The target is a Cro/Cl family transcriptional regulator: MQIVLYQLRKQNDISQEKMADVIGKTSVSYRNKELGRTDFSSSEMFKIANFFHKSISEIFIDNTTQSVN

The starting binder is a nanobody, numbered sequentially along its chain: EVQLVESGGGLVQPGGSLRLSCAASGGTLSSSTSGWFRQAPGKEREFVAAINTGRGLTAYADSVKGRFTISADNSKNTAYLQMNSLKPEDTAVYYCAKQRRITGYDWGQGTLVTVSS

The predicted pose of the binder on its target:
């Protein structure tokens, strides 16, 4: 669950559909990422950060795979 | 891998209260976001509440806001869901979940909550 992203979206009364448009994905895909079922890509995180005028680190927690291949 | 064991489910009358617990082993619950999801018969598993103690953050689904409270005791490696003013629509299997660093969640086995007269 991306708690900060969830709170920002709800606080600004923005739909999951609008956020899906911001990152170029379906509403179902966005919802799964916001709930933490799947990860946001770096490109998607950057687009969201720009949309809210915040840094990636201000919005995203628990998103990144930190393991090295 | 973190193992999660839920407890505290049961049968309760409308307006009643229950406290669910989620005890974690094999890892630290506070290392990432954890929370509660629920699944009623014939429905999708839905988000209920989440907590990240390291960030001091909580979130709630609109349907439970003001009635449910998520908390954690890091010394016991345990998360709690206090459920007040329970309604028949809250009837579901409640799952504890801890977010993984790689993909998705670690899930508990679930605990049944039945709200009925």
């Amino acid at each position: 669950m991306q708690i900060v992203l969830y709170q920002l979206r709800k606080q600004n009364d923005i739909s999951q559909e609008k956020m899906a448009d911001v990152i170029g994905k379906t509403s179902v895909s966005y919802r799964n990422k916001e709930l933490g079922r799947t990860d946001f890509s770096s490109s998607e995180m950057f687009k969201i950060a720009n949309f809210f005028h915040k840094s990636i680190s201000e919005i995203f927690i628990d998103n990144t795979t930190q393991s090295v291949n | 891998e973190v193992q999660l064991v839920e407890s505290g489910g049961g049968l309760v009358q409308p307006g009643g209260s229950l406290r669910l617990s989620c005890a974690a082993s094999g890892g630290t619950l506070s290392s990432s976001t954890s929370g509660w999801f629920r699944q009623a018969p014939g429905k999708e598993r839905e988000f209920v509440a989440a907590i990240n103690t390291g960030r001091g953050l909580t979130a709630y689904a609109d349907s439970v806001k003001g009635r449910f409270t998520i908390s954690a005791d890091n010394s016991k490696n345990t998360a709690y869901l206090q459920m007040n003013s329970l309604k028949p629509e809250d009837t579901a299997v409640y799952y504890c979940a801890k977010q993984r660093r790689i993909t998705g969640y670690d899930w508990g086995q679930g605990t049944l909550v039945t709200v009925s007269s």

Every structure and binding outcome here is a computer prediction, and none comes from an experiment.

## Trial 1: A59V/R100Y

We begin with A59V/R100Y, which is predicted to bind far worse than the starting design, our baseline. Binder A59, in CDR2, rests against target Y6, while R100, in CDR3, has no steady contact. The variant cannot be placed on the target with confidence. A branched valine may crowd the spot that alanine fits, but with two mutations at once we cannot assign the blame.

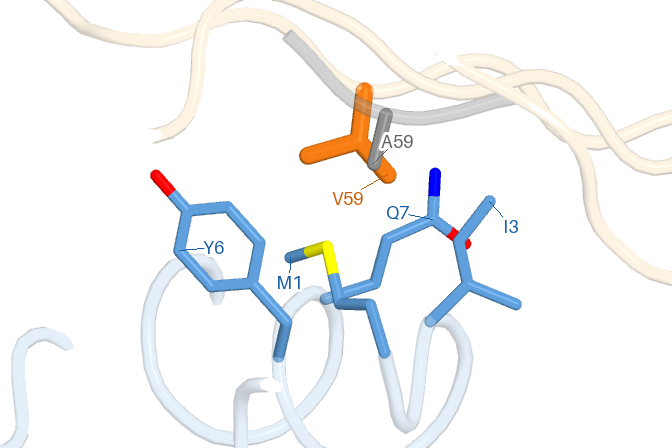
A59V near target M1, I3, Y6 and Q7, with the old side chain gray, the new one orange and the target's residues blue. These views use one predicted model apiece and draw its polar contacts as dashes; only those that persist from model to model count as bonds in the text.

## Trial 2: Y105F

Y105F, in CDR3, also gives far worse predicted binding. The binder's tyrosine lies against target L35 and G36 and hydrogen-bonds to the backbone of M1 and L35. Phenylalanine keeps the ring and drops only the hydroxyl, yet no reliable pose remains. We can infer that the hydroxyl helps fix the ring in place.

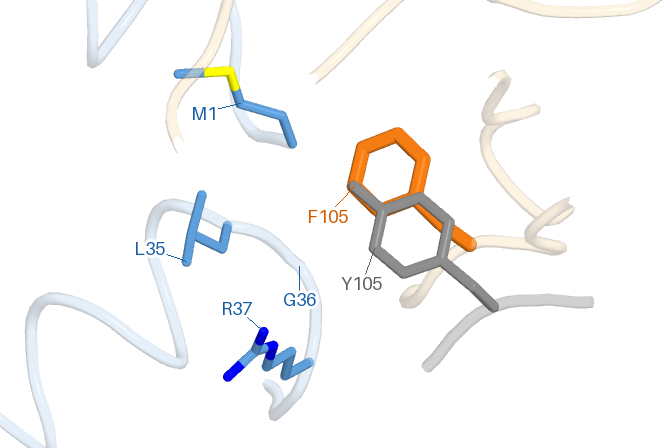
Y105F beside target M1, L35, G36 and R37.

## Trial 3: T58D

T58D is predicted to bind better, and it becomes the baseline. This CDR2 position hydrogen-bonds to target Q7 through its backbone both before and after the mutation. What we gain is over in CDR3, where binder T103 now packs against target T38. The local contacts do not explain why aspartate helps.

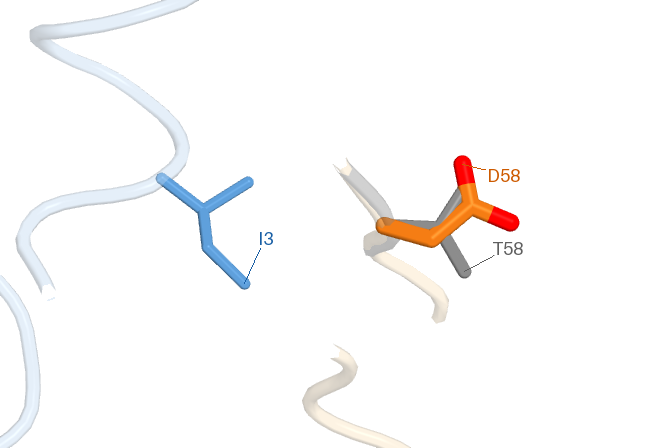
T58D with target I3 nearby.

## Trial 4: T28D/T33N/R55I

Next comes T28D/T33N/R55I, and the prediction is far worse binding. In CDR1, binder T28 has no lasting contact, but T33 packs against target I3 and hydrogen-bonds to target D62, including through its own backbone. Binder R55, in CDR2, leans on target I61. The variant has no dependable pose. Position 33 has the most to lose, although this trial cannot single it out.

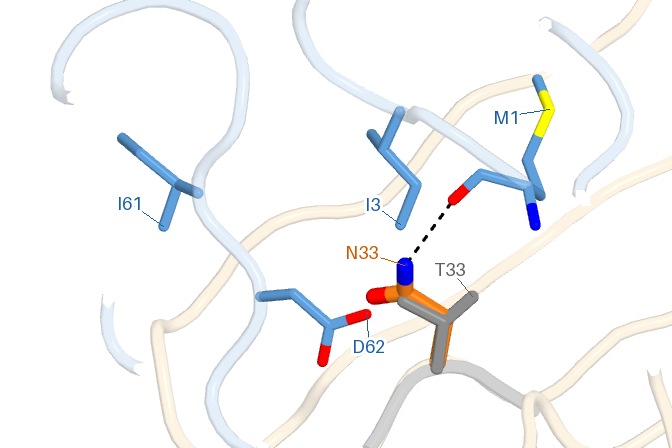
T33N among target M1, I3, I61 and D62.

## Trial 5: R101N

With R101N alone, the binder is predicted to bind far worse. This CDR3 arginine only grazes target N63 and T64, yet with asparagine there the complex is no longer modelled with confidence. Such light contacts do not account for that. Perhaps the arginine supports the loop's shape, or its charge suits the nearby acidic target D62.

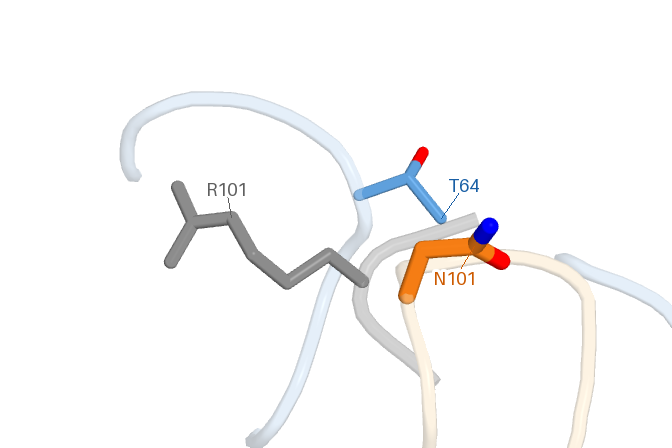
R101N, laid onto the baseline pose, near target T64.

## Trial 6: N52Y

N52Y, in CDR2, is predicted to bind worse. The asparagine brushes target I3, I61 and D62, and the tyrosine packs properly against I61. But look at CDR3: binder Q99 loses a hydrogen bond to the backbone of target G36, and binder T103 loses one to target D39. The larger ring may win its local contact by unsettling the fit elsewhere.

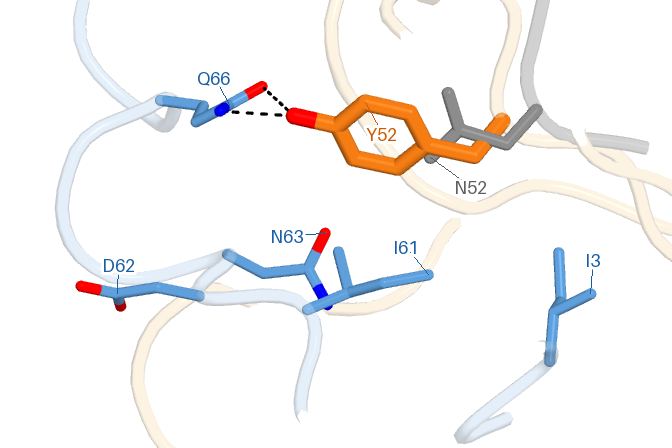
N52Y with target I3, I61, D62, N63 and Q66.

## Trial 7: R100M

For R100M, predicted binding is far worse than the baseline's. The CDR3 arginine makes only glancing contact with target D62, and the methionine is just as marginal against N63. Binder T103 again loses its hydrogen bond to target D39. These changes seem small for so large a drop. As with its neighbor R101, the arginine may contribute through charge or loop shape.

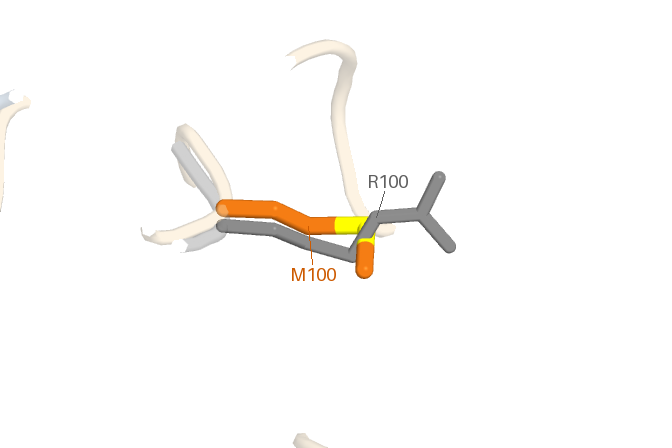
R100M, with no target residue close enough to be drawn.

## Trial 8: Q99L/I102Q

The CDR3 pair Q99L/I102Q is predicted to bind far worse. Binder Q99 hydrogen-bonds to the backbone of target M1 and G36 and packs against target D62. Leucine keeps the packing, but its side chain cannot make hydrogen bonds. Binder position 102 goes from no steady contact to a faint touch on target D39. The pose moves, and binder A50 comes away from target I3. A purely greasy residue at 99 may suit these polar surroundings poorly, though the mutations are not tested apart.

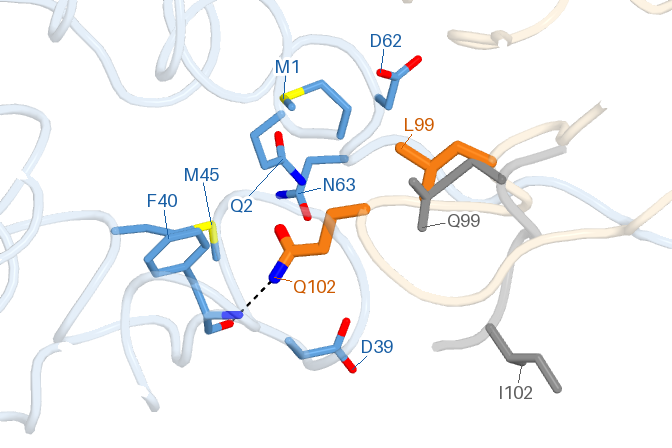
Q99L/I102Q with target residues including M1, D39, D62 and N63.

## Trial 9: T33N/D58T

T33N/D58T leads to far worse predicted binding. Binder N33 still packs against target I3, but it gives up threonine's hydrogen bonds to target D62 and bonds to the backbone of M1 instead. Binder A50 loses its packing on target M1, and binder Q99 its bond to target G36. Position 58 keeps its backbone bond to target Q7. Losing the link to D62 plausibly hurts, but remember that D58T also undoes our earlier gain.

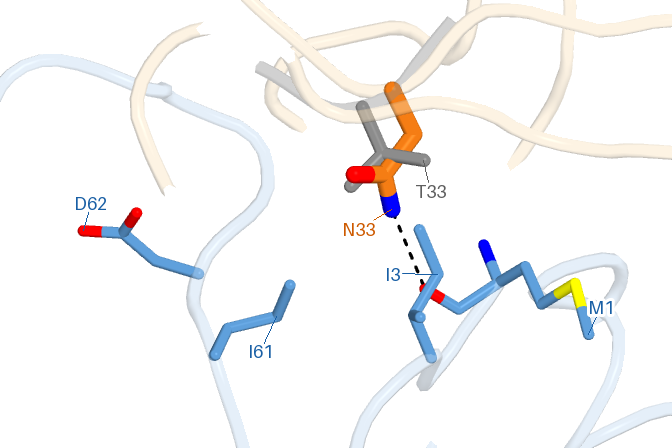
T33N alongside target M1, I3, I61 and D62.

## Trial 10: L57Q/A59W/Y105V

Now take L57Q/A59W/Y105V, which is predicted to bind far worse and has no trustworthy pose. In the baseline, binder L57 covers target I3 and V4, A59 fits against target I3 and Y6, and Y105 holds target M1, L35 and G36. We have put a polar group on a hydrophobic patch, a very large ring in place of a methyl, and a short valine in place of a hydrogen-bonding ring. Any of these could be enough.

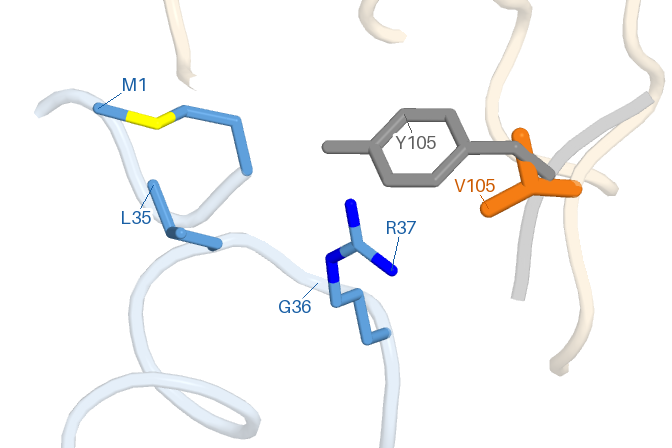
Y105V, overlaid on the baseline pose, with target M1, L35, G36 and R37.

## Trial 11: A50R/N52Q/D58E

Far worse binding is also predicted for A50R/N52Q/D58E, all in CDR2. Binder A50 nestles against target M1 and I3, N52 skims target I3, I61 and D62, and D58 has its backbone bond to target Q7. Every side chain grows, and the variant finds no convincing placement. A long, charged arginine against hydrophobic M1 and I3 is the natural suspect, though it is not isolated here.

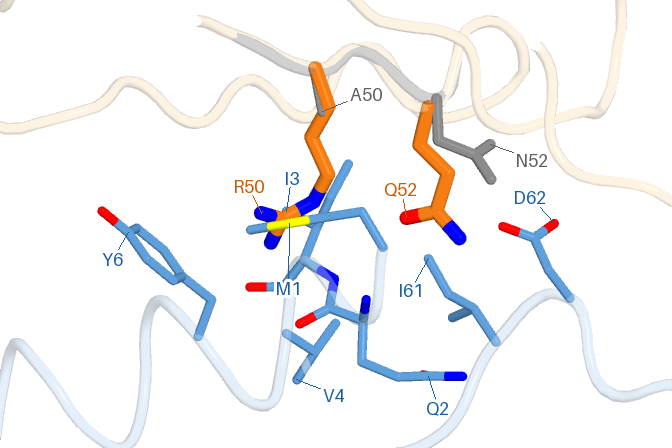
A50R and N52Q, laid onto the baseline pose, with target residues including M1, I3, I61 and D62.

## Trial 12: T33K

On its own, T33K is predicted to bind far worse. You might expect a lysine to pair with target D62, but no reliable complex emerges. The binder's threonine offers a methyl group suited to target I3 and a hydroxyl suited to D62, all in a compact side chain. Neither lysine nor the earlier asparagine has that combination, which suggests that the site needs both the shape and the chemistry.

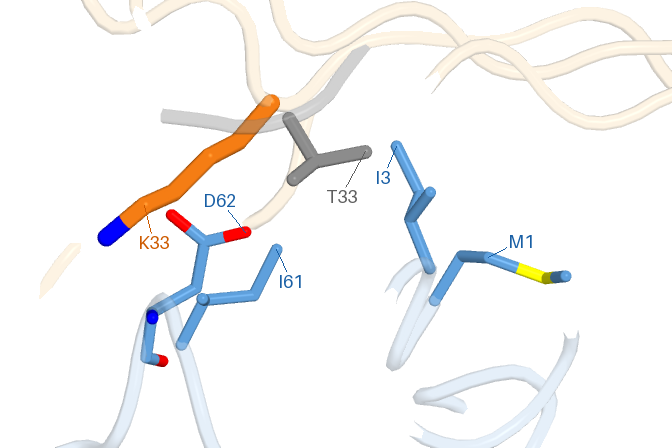
T33K, overlaid on the baseline pose, near target M1, I3, I61 and D62.

## Trial 13: I51F

I51F makes predicted binding far worse. This CDR2 isoleucine has only a marginal contact with target I3, so the interface contacts do not explain why the pose becomes uncertain. In nanobodies this side chain usually points into the fold, and a bulkier ring might displace its neighbors, such as binder A50.

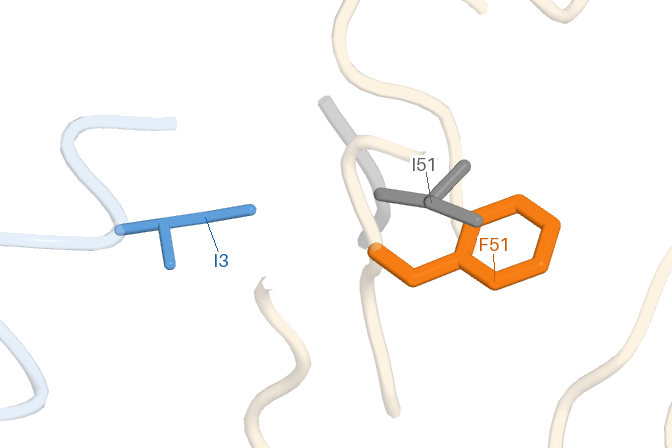
I51F near target I3.

## Trial 14: Q99Y/I102G

Q99Y/I102G is predicted to bind better, so we carry both mutations into the baseline. Binder Y99 gives up glutamine's hydrogen bonds to the backbone of target M1 and G36. In exchange it packs against G36 as well as target D62, and hydrogen-bonds to target D39. Binder G102 also bonds to D39, through its backbone, where isoleucine had no steady contact. Binder Y105 gains packing on target R37, while binder R55 leaves target I61 and binder T103 lets go of target T38 and D39.

So CDR3 now holds D39 in a different way. Unlike leucine, tyrosine at 99 can both pack and hydrogen-bond, and glycine may let the loop bend closer. The credit belongs to the pair.

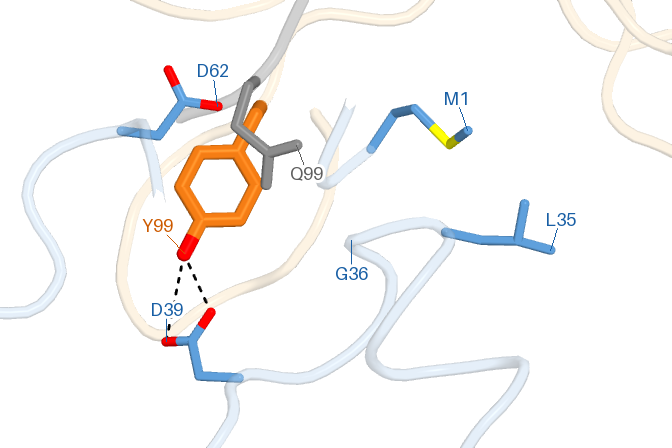
Q99Y with target M1, L35, G36, D39 and D62.

## Trial 15: S31T/G54S/T103S

With S31T/G54S/T103S, predicted binding is better again, and all three join the baseline. Binder positions 31, in CDR1, and 54, in CDR2, have no steady contact before or after. In CDR3, T103 just brushes target R37, and serine loses even that. The contacts offer no explanation. Subtle changes in loop shape are possible, but we cannot say which mutation matters.

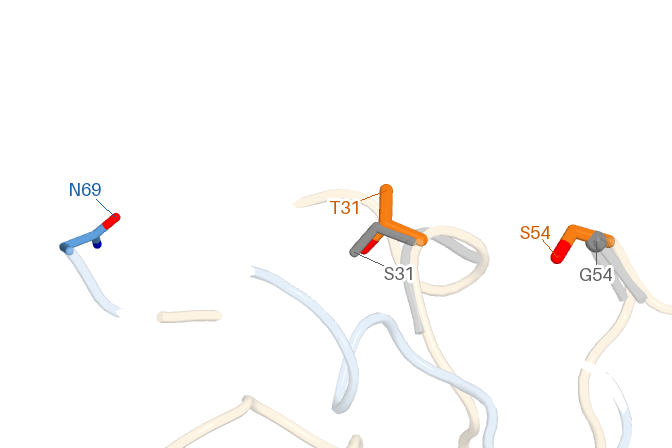
S31T and G54S with target N69.

## Trial 16: L57P/Y105F

L57P/Y105F is predicted to bind far worse, with no credible pose. Binder L57 packs against target I3 and V4, and proline both shortens that side chain and constrains the backbone. Binder Y105 now lies against target L35, G36 and R37, still hydrogen-bonding to the backbone of M1 and L35. Y105F was already damaging by itself in trial 2, so we learn little about the proline.

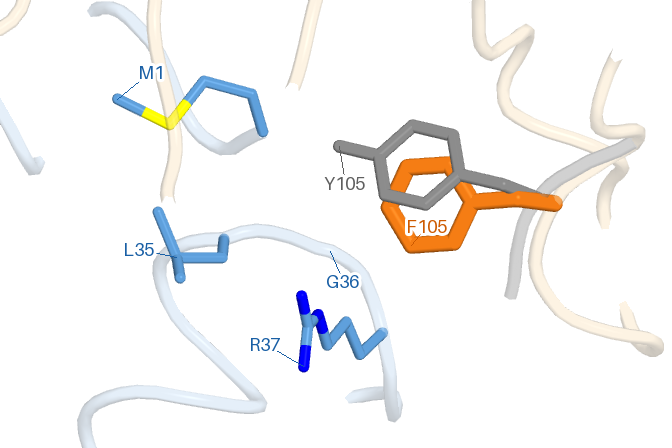
Y105F, laid onto the baseline pose, beside target M1, L35, G36 and R37.

## What this target wants

The best design comes from trial 15 and carries S31T/G54S/T58D/Q99Y/I102G/T103S. It is predicted to bind far better than the starting design, with a confidently modelled interface.

Its sequence is: EVQLVESGGGLVQPGGSLRLSCAASGGTLSTSTSGWFRQAPGKEREFVAAINTSRGLDAYADSVKGRFTISADNSKNTAYLQMNSLKPEDTAVYYCAKYRRGSGYDWGQGTLVTVSS

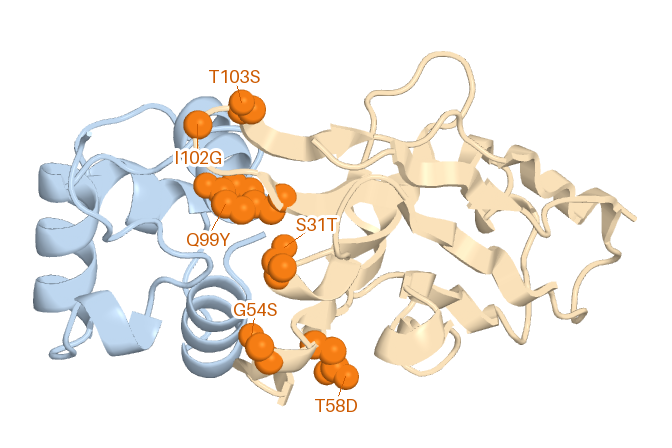
The whole final complex, with the target pale blue, the binder pale orange and the side chains that differ from the start as orange spheres.

The predictions favor a close hydrophobic fit over target M1, I3, V4 and Y6, supplied by binder F47, A50, L57 and A59. Small side chains at 50 and 59 and a nonpolar one at 57 appear to suit it, though changes there were tried only in combination.

Around that patch, the predictions favor well-placed polar groups. The binder keeps a compact threonine at 33 for target I3 and D62, an asparagine at 52 that now hydrogen-bonds to that same D62, and a tyrosine at 105, hydroxyl included, for target M1 and L35 through R37. Tyrosine at 99 together with glycine at 102 engages target D39. Aspartate is preferred to threonine at binder position 58, although its bond to target Q7 uses the backbone. The framework adds salt bridges from binder E44 to target R31 and from binder D62 to target K10, plus backbone hydrogen bonds from binder R45 to target R37 and from binder Y60 to target Y6.

Finally, the predictions argue against removing the hydroxyl at binder position 105, lengthening the side chain at 33, or putting aromatic rings at 51 or 52. They also favor keeping the binder's arginines at 100 and 101: a residue can make very little contact with this target and still be costly to replace.